User: The target is a glutathione S-transferase domain protein from Cyanobacteriota.

Target sequence: MEAITMELLYRIAPVADVHAAKAQGYFESADLAAEGFIHCSFLHQVIGVSRRHYAGQQGLVLFSIDPAAVDCEIRVENTSGGTELYPHIYGRVPWAAVKQVYEDTYDQAGMFTLPVELR

Starting nanobody: QVQLQESGGGLVQAGGSLRLSCAASGRTVSDLFVGWFRQAPGKEREFVAAIVARVRMTYDADSVKGRFAISRDNAKNTVYLQMNSLKPEDTAVYYCAAATEYKGLVSPSDYDYWGQGTQVTVSS

Here is the predicted structure of the unmutated complex.
Amino acid sequence: MEAITMELLYRIAPVADVHAAKAQGYFESADLAAEGFIHCSFLHQVIGVSRRHYAGQQGLVLFSIDPAAVDCEIRVENTSGGTELYPHIYGRVPWAAVKQVYEDTYDQAGMFTLPVELR
Amino acid sequence: QVQLQESGGGLVQAGGSLRLSCAASGRTVSDLFVGWFRQAPGKEREFVAAIVARVRMTYDADSVKGRFAISRDNAKNTVYLQMNSLKPEDTAVYYCAAATEYKGLVSPSDYDYWGQGTQVTVSS
Repeated sequence: MEAITMELLYRIAPVADVHAAKAQGYFESADLAAEGFIHCSFLHQVIGVSRRHYAGQQGLVLFSIDPAAVDCEIRVENTSGGTELYPHIYGRVPWAAVKQVYEDTYDQAGMFTLPVELR
Repeated sequence: QVQLQESGGGLVQAGGSLRLSCAASGRTVSDLFVGWFRQAPGKEREFVAAIVARVRMTYDADSVKGRFAISRDNAKNTVYLQMNSLKPEDTAVYYCAAATEYKGLVSPSDYDYWGQGTQVTVSS
């Protein structure tokens, strides 16, 4: 049987947090502690999230997550009041679920941008 | 071919709870994308919730956020919709739908197989 293909999930995070996640074997974040879940995006939502939540910040990278390797509940829901549903991970992300880390995440003007591979 | 049988509908007071079941045959339910839709008289079919094949990933409509939960029981080859804090506006025929390939999850056109529906009536 062929594997079922799913969209990957994406997370914007400080590079230090991603390095810590690799070293400790899982990613966690302040939103997990405060809200009970990690805010993630589908690919087409990444730039909008960068503008709304990360404006003016530097040192951010993007990483992709395989939802099939996440061992907790993922809910695609609207908690922000907009018109779109966003994926939320209700627990820590095992490092084994991280597919790729992208560090080419800023344009020449210093604005967050999609890595070349994802365009 | 996939066949779906809904059950668990009925009459319930506002504020009450009900659990709908969608029993699947012809395919293992863990290999299906399964959605719940509802249709009130005179309205179009509205997305309620979906669960992704092989993954613990679910989608919820805004109108049911925090009140409904979709789940899957592989041993019984069944998908459930747990409905809590029911309101009169939840009154509708509820349909279970399935797809074997990912095409999206929130549109009726994303699904190839449909159950016959089960009536849920919420009295005030």

Expert: All structures and outcomes here are computed predictions, and none is confirmed by experiment.

User: Numbering each chain sequentially, what do the nanobody mutations A53F and R54V do in CDR2?

Expert: The variant is predicted to bind far more weakly. Originally R54 rests against target I4 and A53 grazes it. Afterward the nanobody has no reliable placement, so there are no new contacts to read. The large ring at 53 may not fit, but the two effects cannot be separated.

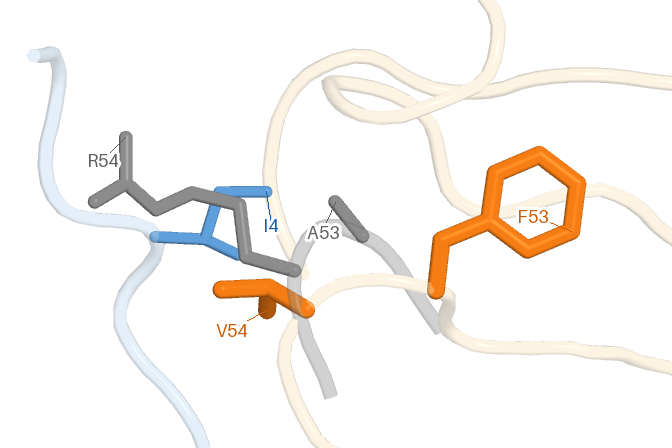
A53F and R54V beside target I4, with old side chains gray, new ones orange and target residues blue. Only one of the repeated predictions is pictured each time, with dashes for its possible hydrogen bonds; the discussion ignores those that don't recur across predictions.

User: What about M57L with T58Q, further along CDR2?

Expert: This pair ranks far worse, so the starting design remains the baseline. M57 lies on a hydrophobic patch of target F42, I74 and V76, while T58 pairs its backbone with target I74 and V76. No trustworthy complex emerges, perhaps because branched leucine fits the patch less well than flexible methionine.

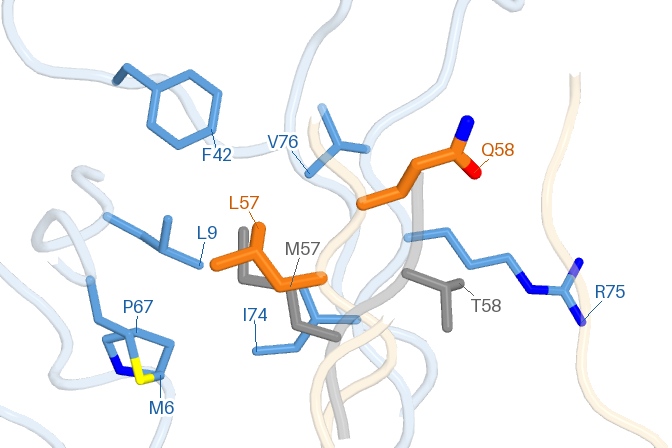
M57L and T58Q with target F42, I74 and V76.

User: How does a step combining D31K, R56S and Y102N fare?

Expert: It gives a much poorer predicted binder, with no dependable pose. In the baseline, D31 in CDR1 has no steady partner, and Y102 in CDR3 only brushes target T5 and E7. R56 hydrogen-bonds to the backbone of target D71, leans on C72 and pairs with I74. Serine's shorter reach is one plausible cause.

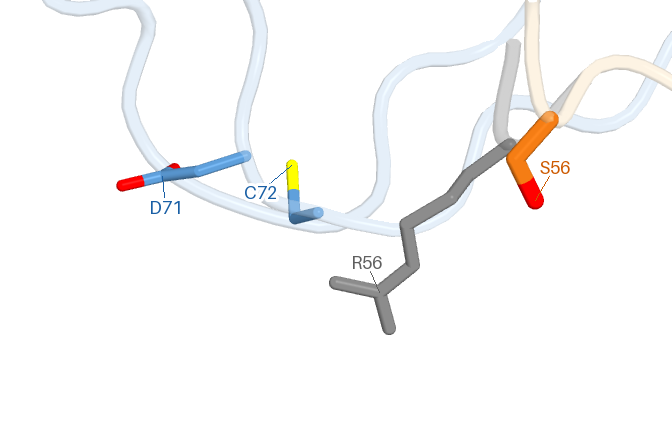
R56S near target D71 and C72.

User: And F33L with R54K?

Expert: Predicted binding is far worse. Both F33 in CDR1 and R54 lie against target I4, and the variant cannot be placed with confidence. Keeping a hydrophobic group at 33 and a positive charge at 54 is apparently not enough.

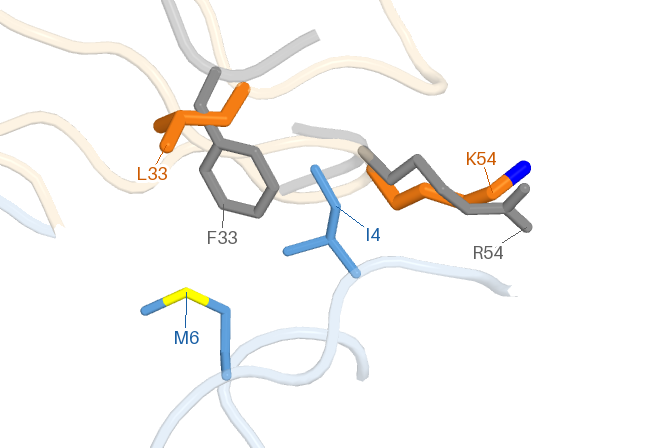
F33L and R54K around target I4 and M6.

User: What happens with M57Y and T58M?

Expert: They are computed to be strongly unfavorable. M57's packing on target F42, I74 and V76 and T58's backbone pairing give way to an uncertain arrangement. A rigid, hydroxyl-bearing ring may suit that patch poorly, though T58M could also contribute.

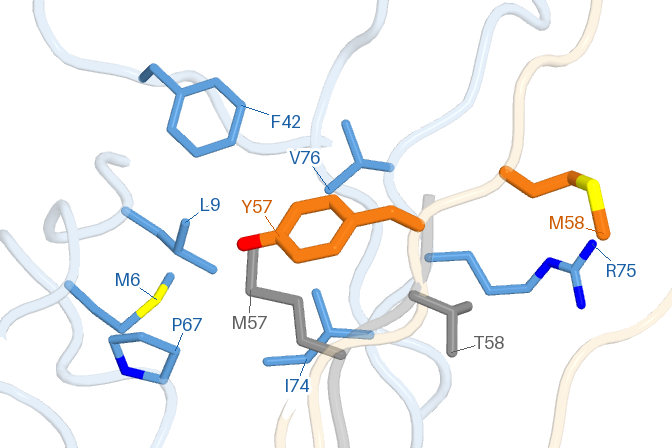
M57Y and T58M laid onto the baseline pose near target F42, I74 and V76.

User: How about F33D plus Y102F?

Expert: The design is predicted to bind worse. D33 loses F33's contact with target I4, as might be expected of a carboxylate facing a hydrocarbon side chain. F102 skims target I4 and T5, where tyrosine skimmed T5 and E7. Elsewhere, binder V55 loses target P67, and M57 loses target F42.

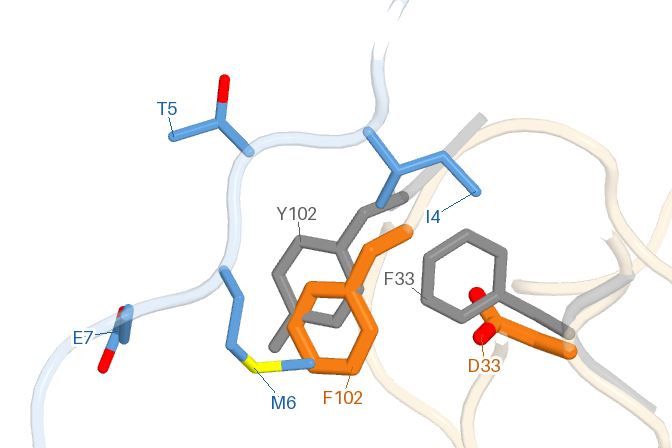
F33D and Y102F along target I4, T5, M6 and E7.

User: What do D31M, R54M and M57L do together?

Expert: They rank far below the baseline, and the binding geometry becomes unclear. D31 has no stable contact to lose, but R54 covers target I4 and M57 covers target F42, I74 and V76. M57L is again a suspect, though never tested alone.

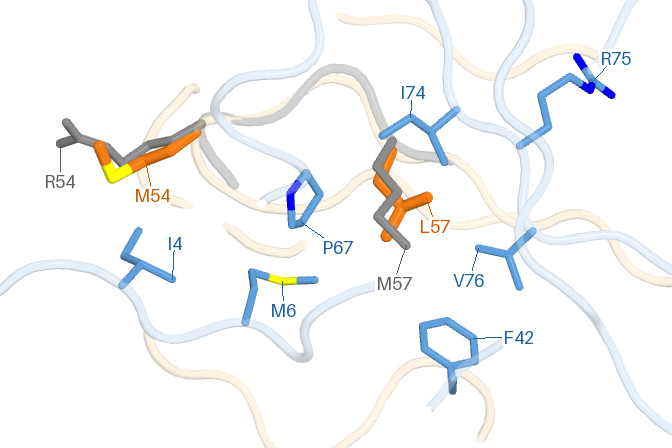
R54M and M57L overlaid on the baseline pose with target I4, F42, I74 and V76.

User: What about V55I with Y102W?

Expert: This variant is predicted to bind far more tightly and becomes the baseline. I55 keeps valine's contacts with target P67 and A68, in a helix, and also reaches M6. Where Y102 hardly meets the target, W102 packs against its M6, E7 and F42 and hydrogen-bonds to E7. Both larger side chains plausibly bury more nonpolar surface, so neither gets sole credit.

Nearby, binder R56 shifts from target C72 to E73, M57 loses target V76, and D60 no longer sits close to the like charge of target E77.

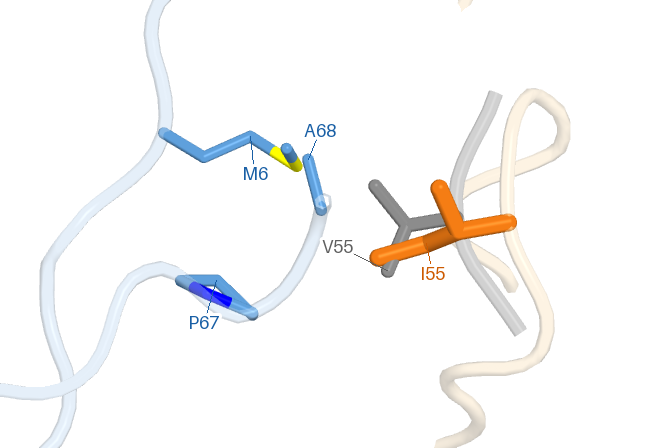
V55I with target M6, P67 and A68.

User: From there, what do D31E, L32Y and F33L do in CDR1?

Expert: They make a far poorer predicted binder. E31 settles against target M1, which D31 only grazes, and position 32 still just brushes target I4. L33 keeps target I4 but loses M6. Binder W102 also loses its packing on target E7 and F42, and D60 its backbone bond to target V76, suggesting that the disturbance spreads beyond CDR1.

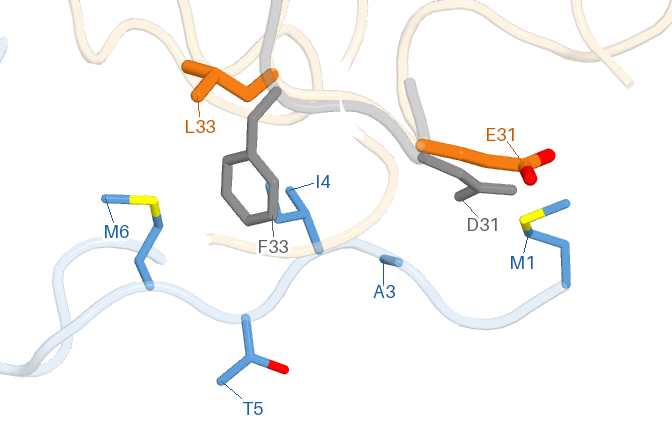
D31E and F33L near target M1, I4 and M6.

User: And the step with F33H, R54N and T58Q?

Expert: It ranks better, and all three mutations carry forward. H33 only lightly touches target I4, T5 and M6, N54 gives up target I4, and binder V52 loses target M6. Q58 keeps the bonds to target I74 and V76, which need only its backbone. W102 gains target P67, but the contacts do not clearly explain the improvement.

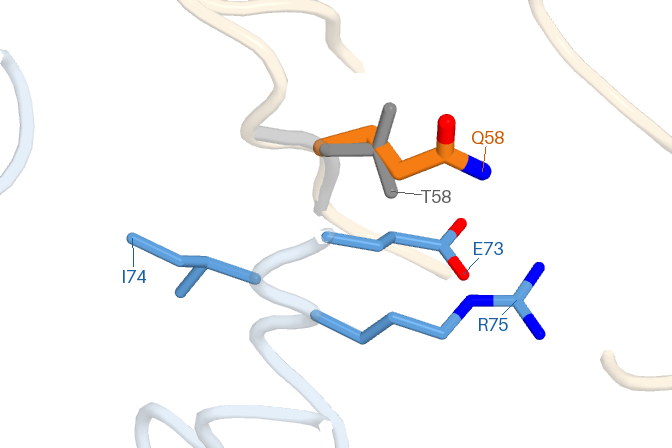
T58Q alongside target E73, I74 and R75.

User: How do M57Y, E101T and W102I fare?

Expert: Binding is predicted to be far weaker, with no convincing pose. E101 scarcely contacts target T5, but M57 covers target F42, I74 and V76, and W102 spans target M6, E7, F42 and P67. Changing both probably spoils the packing around F42, since isoleucine lacks tryptophan's broad face.

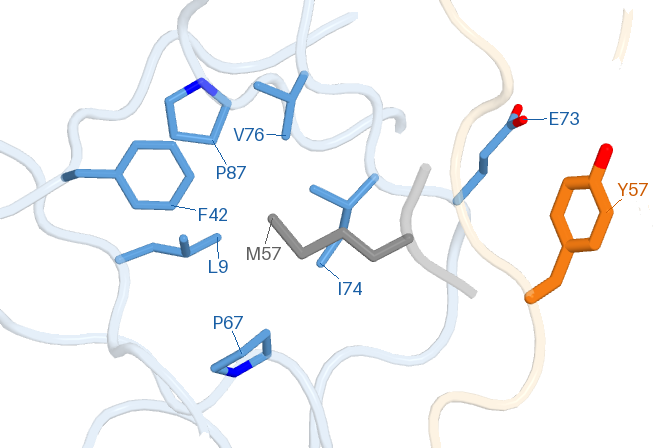
M57Y laid onto the baseline pose among target F42, I74 and V76.

User: What about I55D and T100R?

Expert: The pair is computed to be highly unfavorable and leaves the pose unresolved. Aspartate puts a charge where I55 meets nonpolar target M6, P67 and A68. T100 in CDR3 hydrogen-bonds to target E2 and pairs with the backbone of T5. Arginine could attract E2 but may be too bulky here.

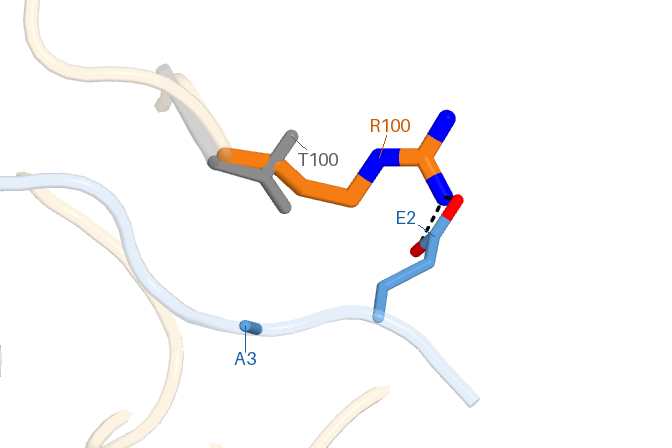
T100R beside target E2 and A3.

User: What if I55D comes with Y59F and T100V?

Expert: That also ranks far worse, without a reliable complex. Valine lacks the hydroxyl that T100 can offer target E2, while phenylalanine retains the ring that Y59 sets against target V76. Charge at 55 is the shared suspect, but it is not isolated.

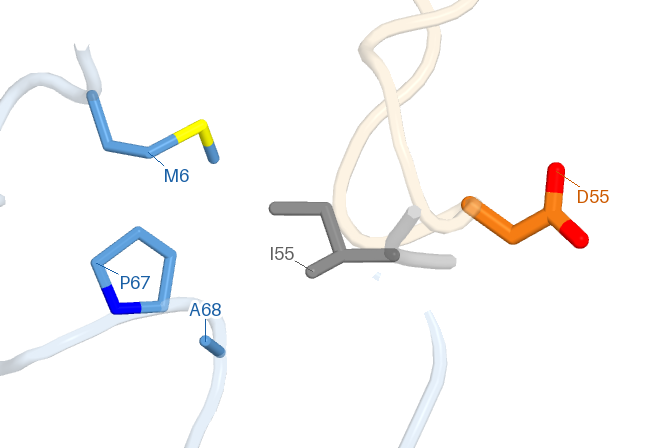
I55D overlaid on the baseline pose with target M6, P67 and A68.

User: What do R56D and Y59N do?

Expert: The variant is predicted to bind much worse, and its placement is uncertain. R56 lies against target C72 and E73 and pairs with I74, so aspartate might be repelled by E73. Asparagine also removes the aromatic surface that Y59 presents to target V76.

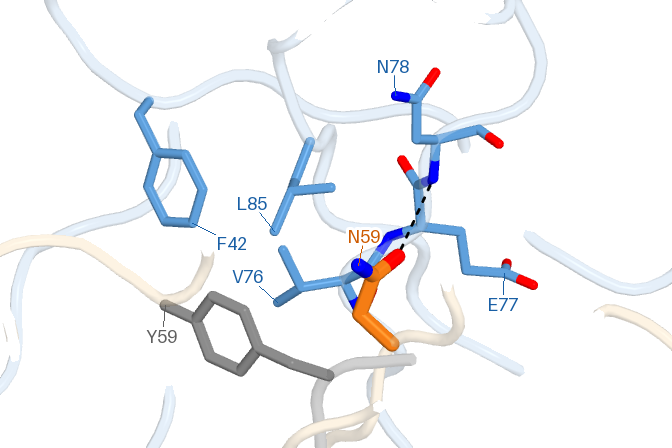
Y59N near target V76, E77 and N78.

User: And E101R with K103G, in CDR3?

Expert: This is a better predicted binder, so both mutations are kept. Position 101 grazes target T5 before and after, and 103 has no steady partner either way. The contacts leave the gain unexplained, though altered charge or loop flexibility could matter.

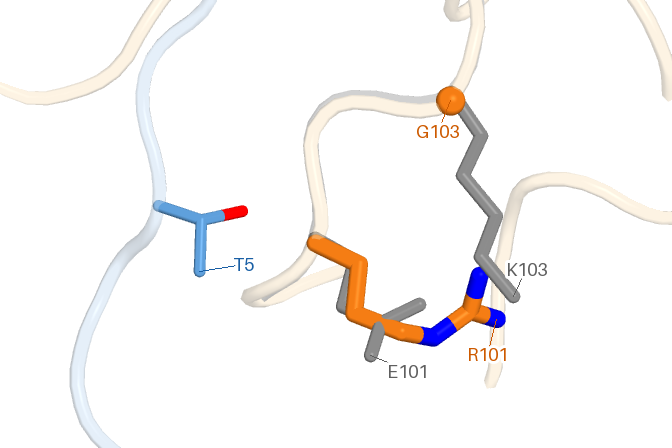
E101R and K103G with target T5.

User: Which design is best overall, and what does this target want?

Expert: The best carries F33H, R54N, V55I, T58Q, E101R, Y102W and K103G. It is predicted to bind far better than the start, with a confidently modelled interface.

Final nanobody: QVQLQESGGGLVQAGGSLRLSCAASGRTVSDLHVGWFRQAPGKEREFVAAIVANIRMQYDADSVKGRFAISRDNAKNTVYLQMNSLKPEDTAVYYCAAATRWGGLVSPSDYDYWGQGTQVTVSS

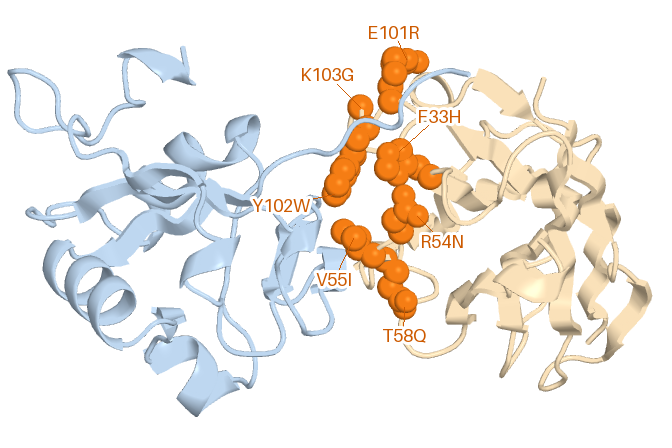
The final complex, with the target pale blue, the binder pale orange and mutated side chains as orange spheres.

The predictions favor a hydrophobic center of binder I55, M57 and W102, covering target M6, F42, P67, A68 and I74. Beside it, the backbones of binder 56, 58 and 60 pair with the target strand at I74 and V76. Binder R56 and aromatic Y59 rest on target E73 and V76, and framework D62 and K65 reach target N78.

Along the target's N-terminal stretch, they favor small, polar T100, which bonds to target E2 and T5, supported by hydrogen bonds from binder R27 and Y113 to E2. A ring at binder 33, phenylalanine or histidine, appears to suit target I4.

They disfavor designs with aspartate at binder 33, 55 or 56, leucine at 33, leucine or tyrosine at 57, or isoleucine at 102. Every step combines mutations, so each single-position preference remains an inference.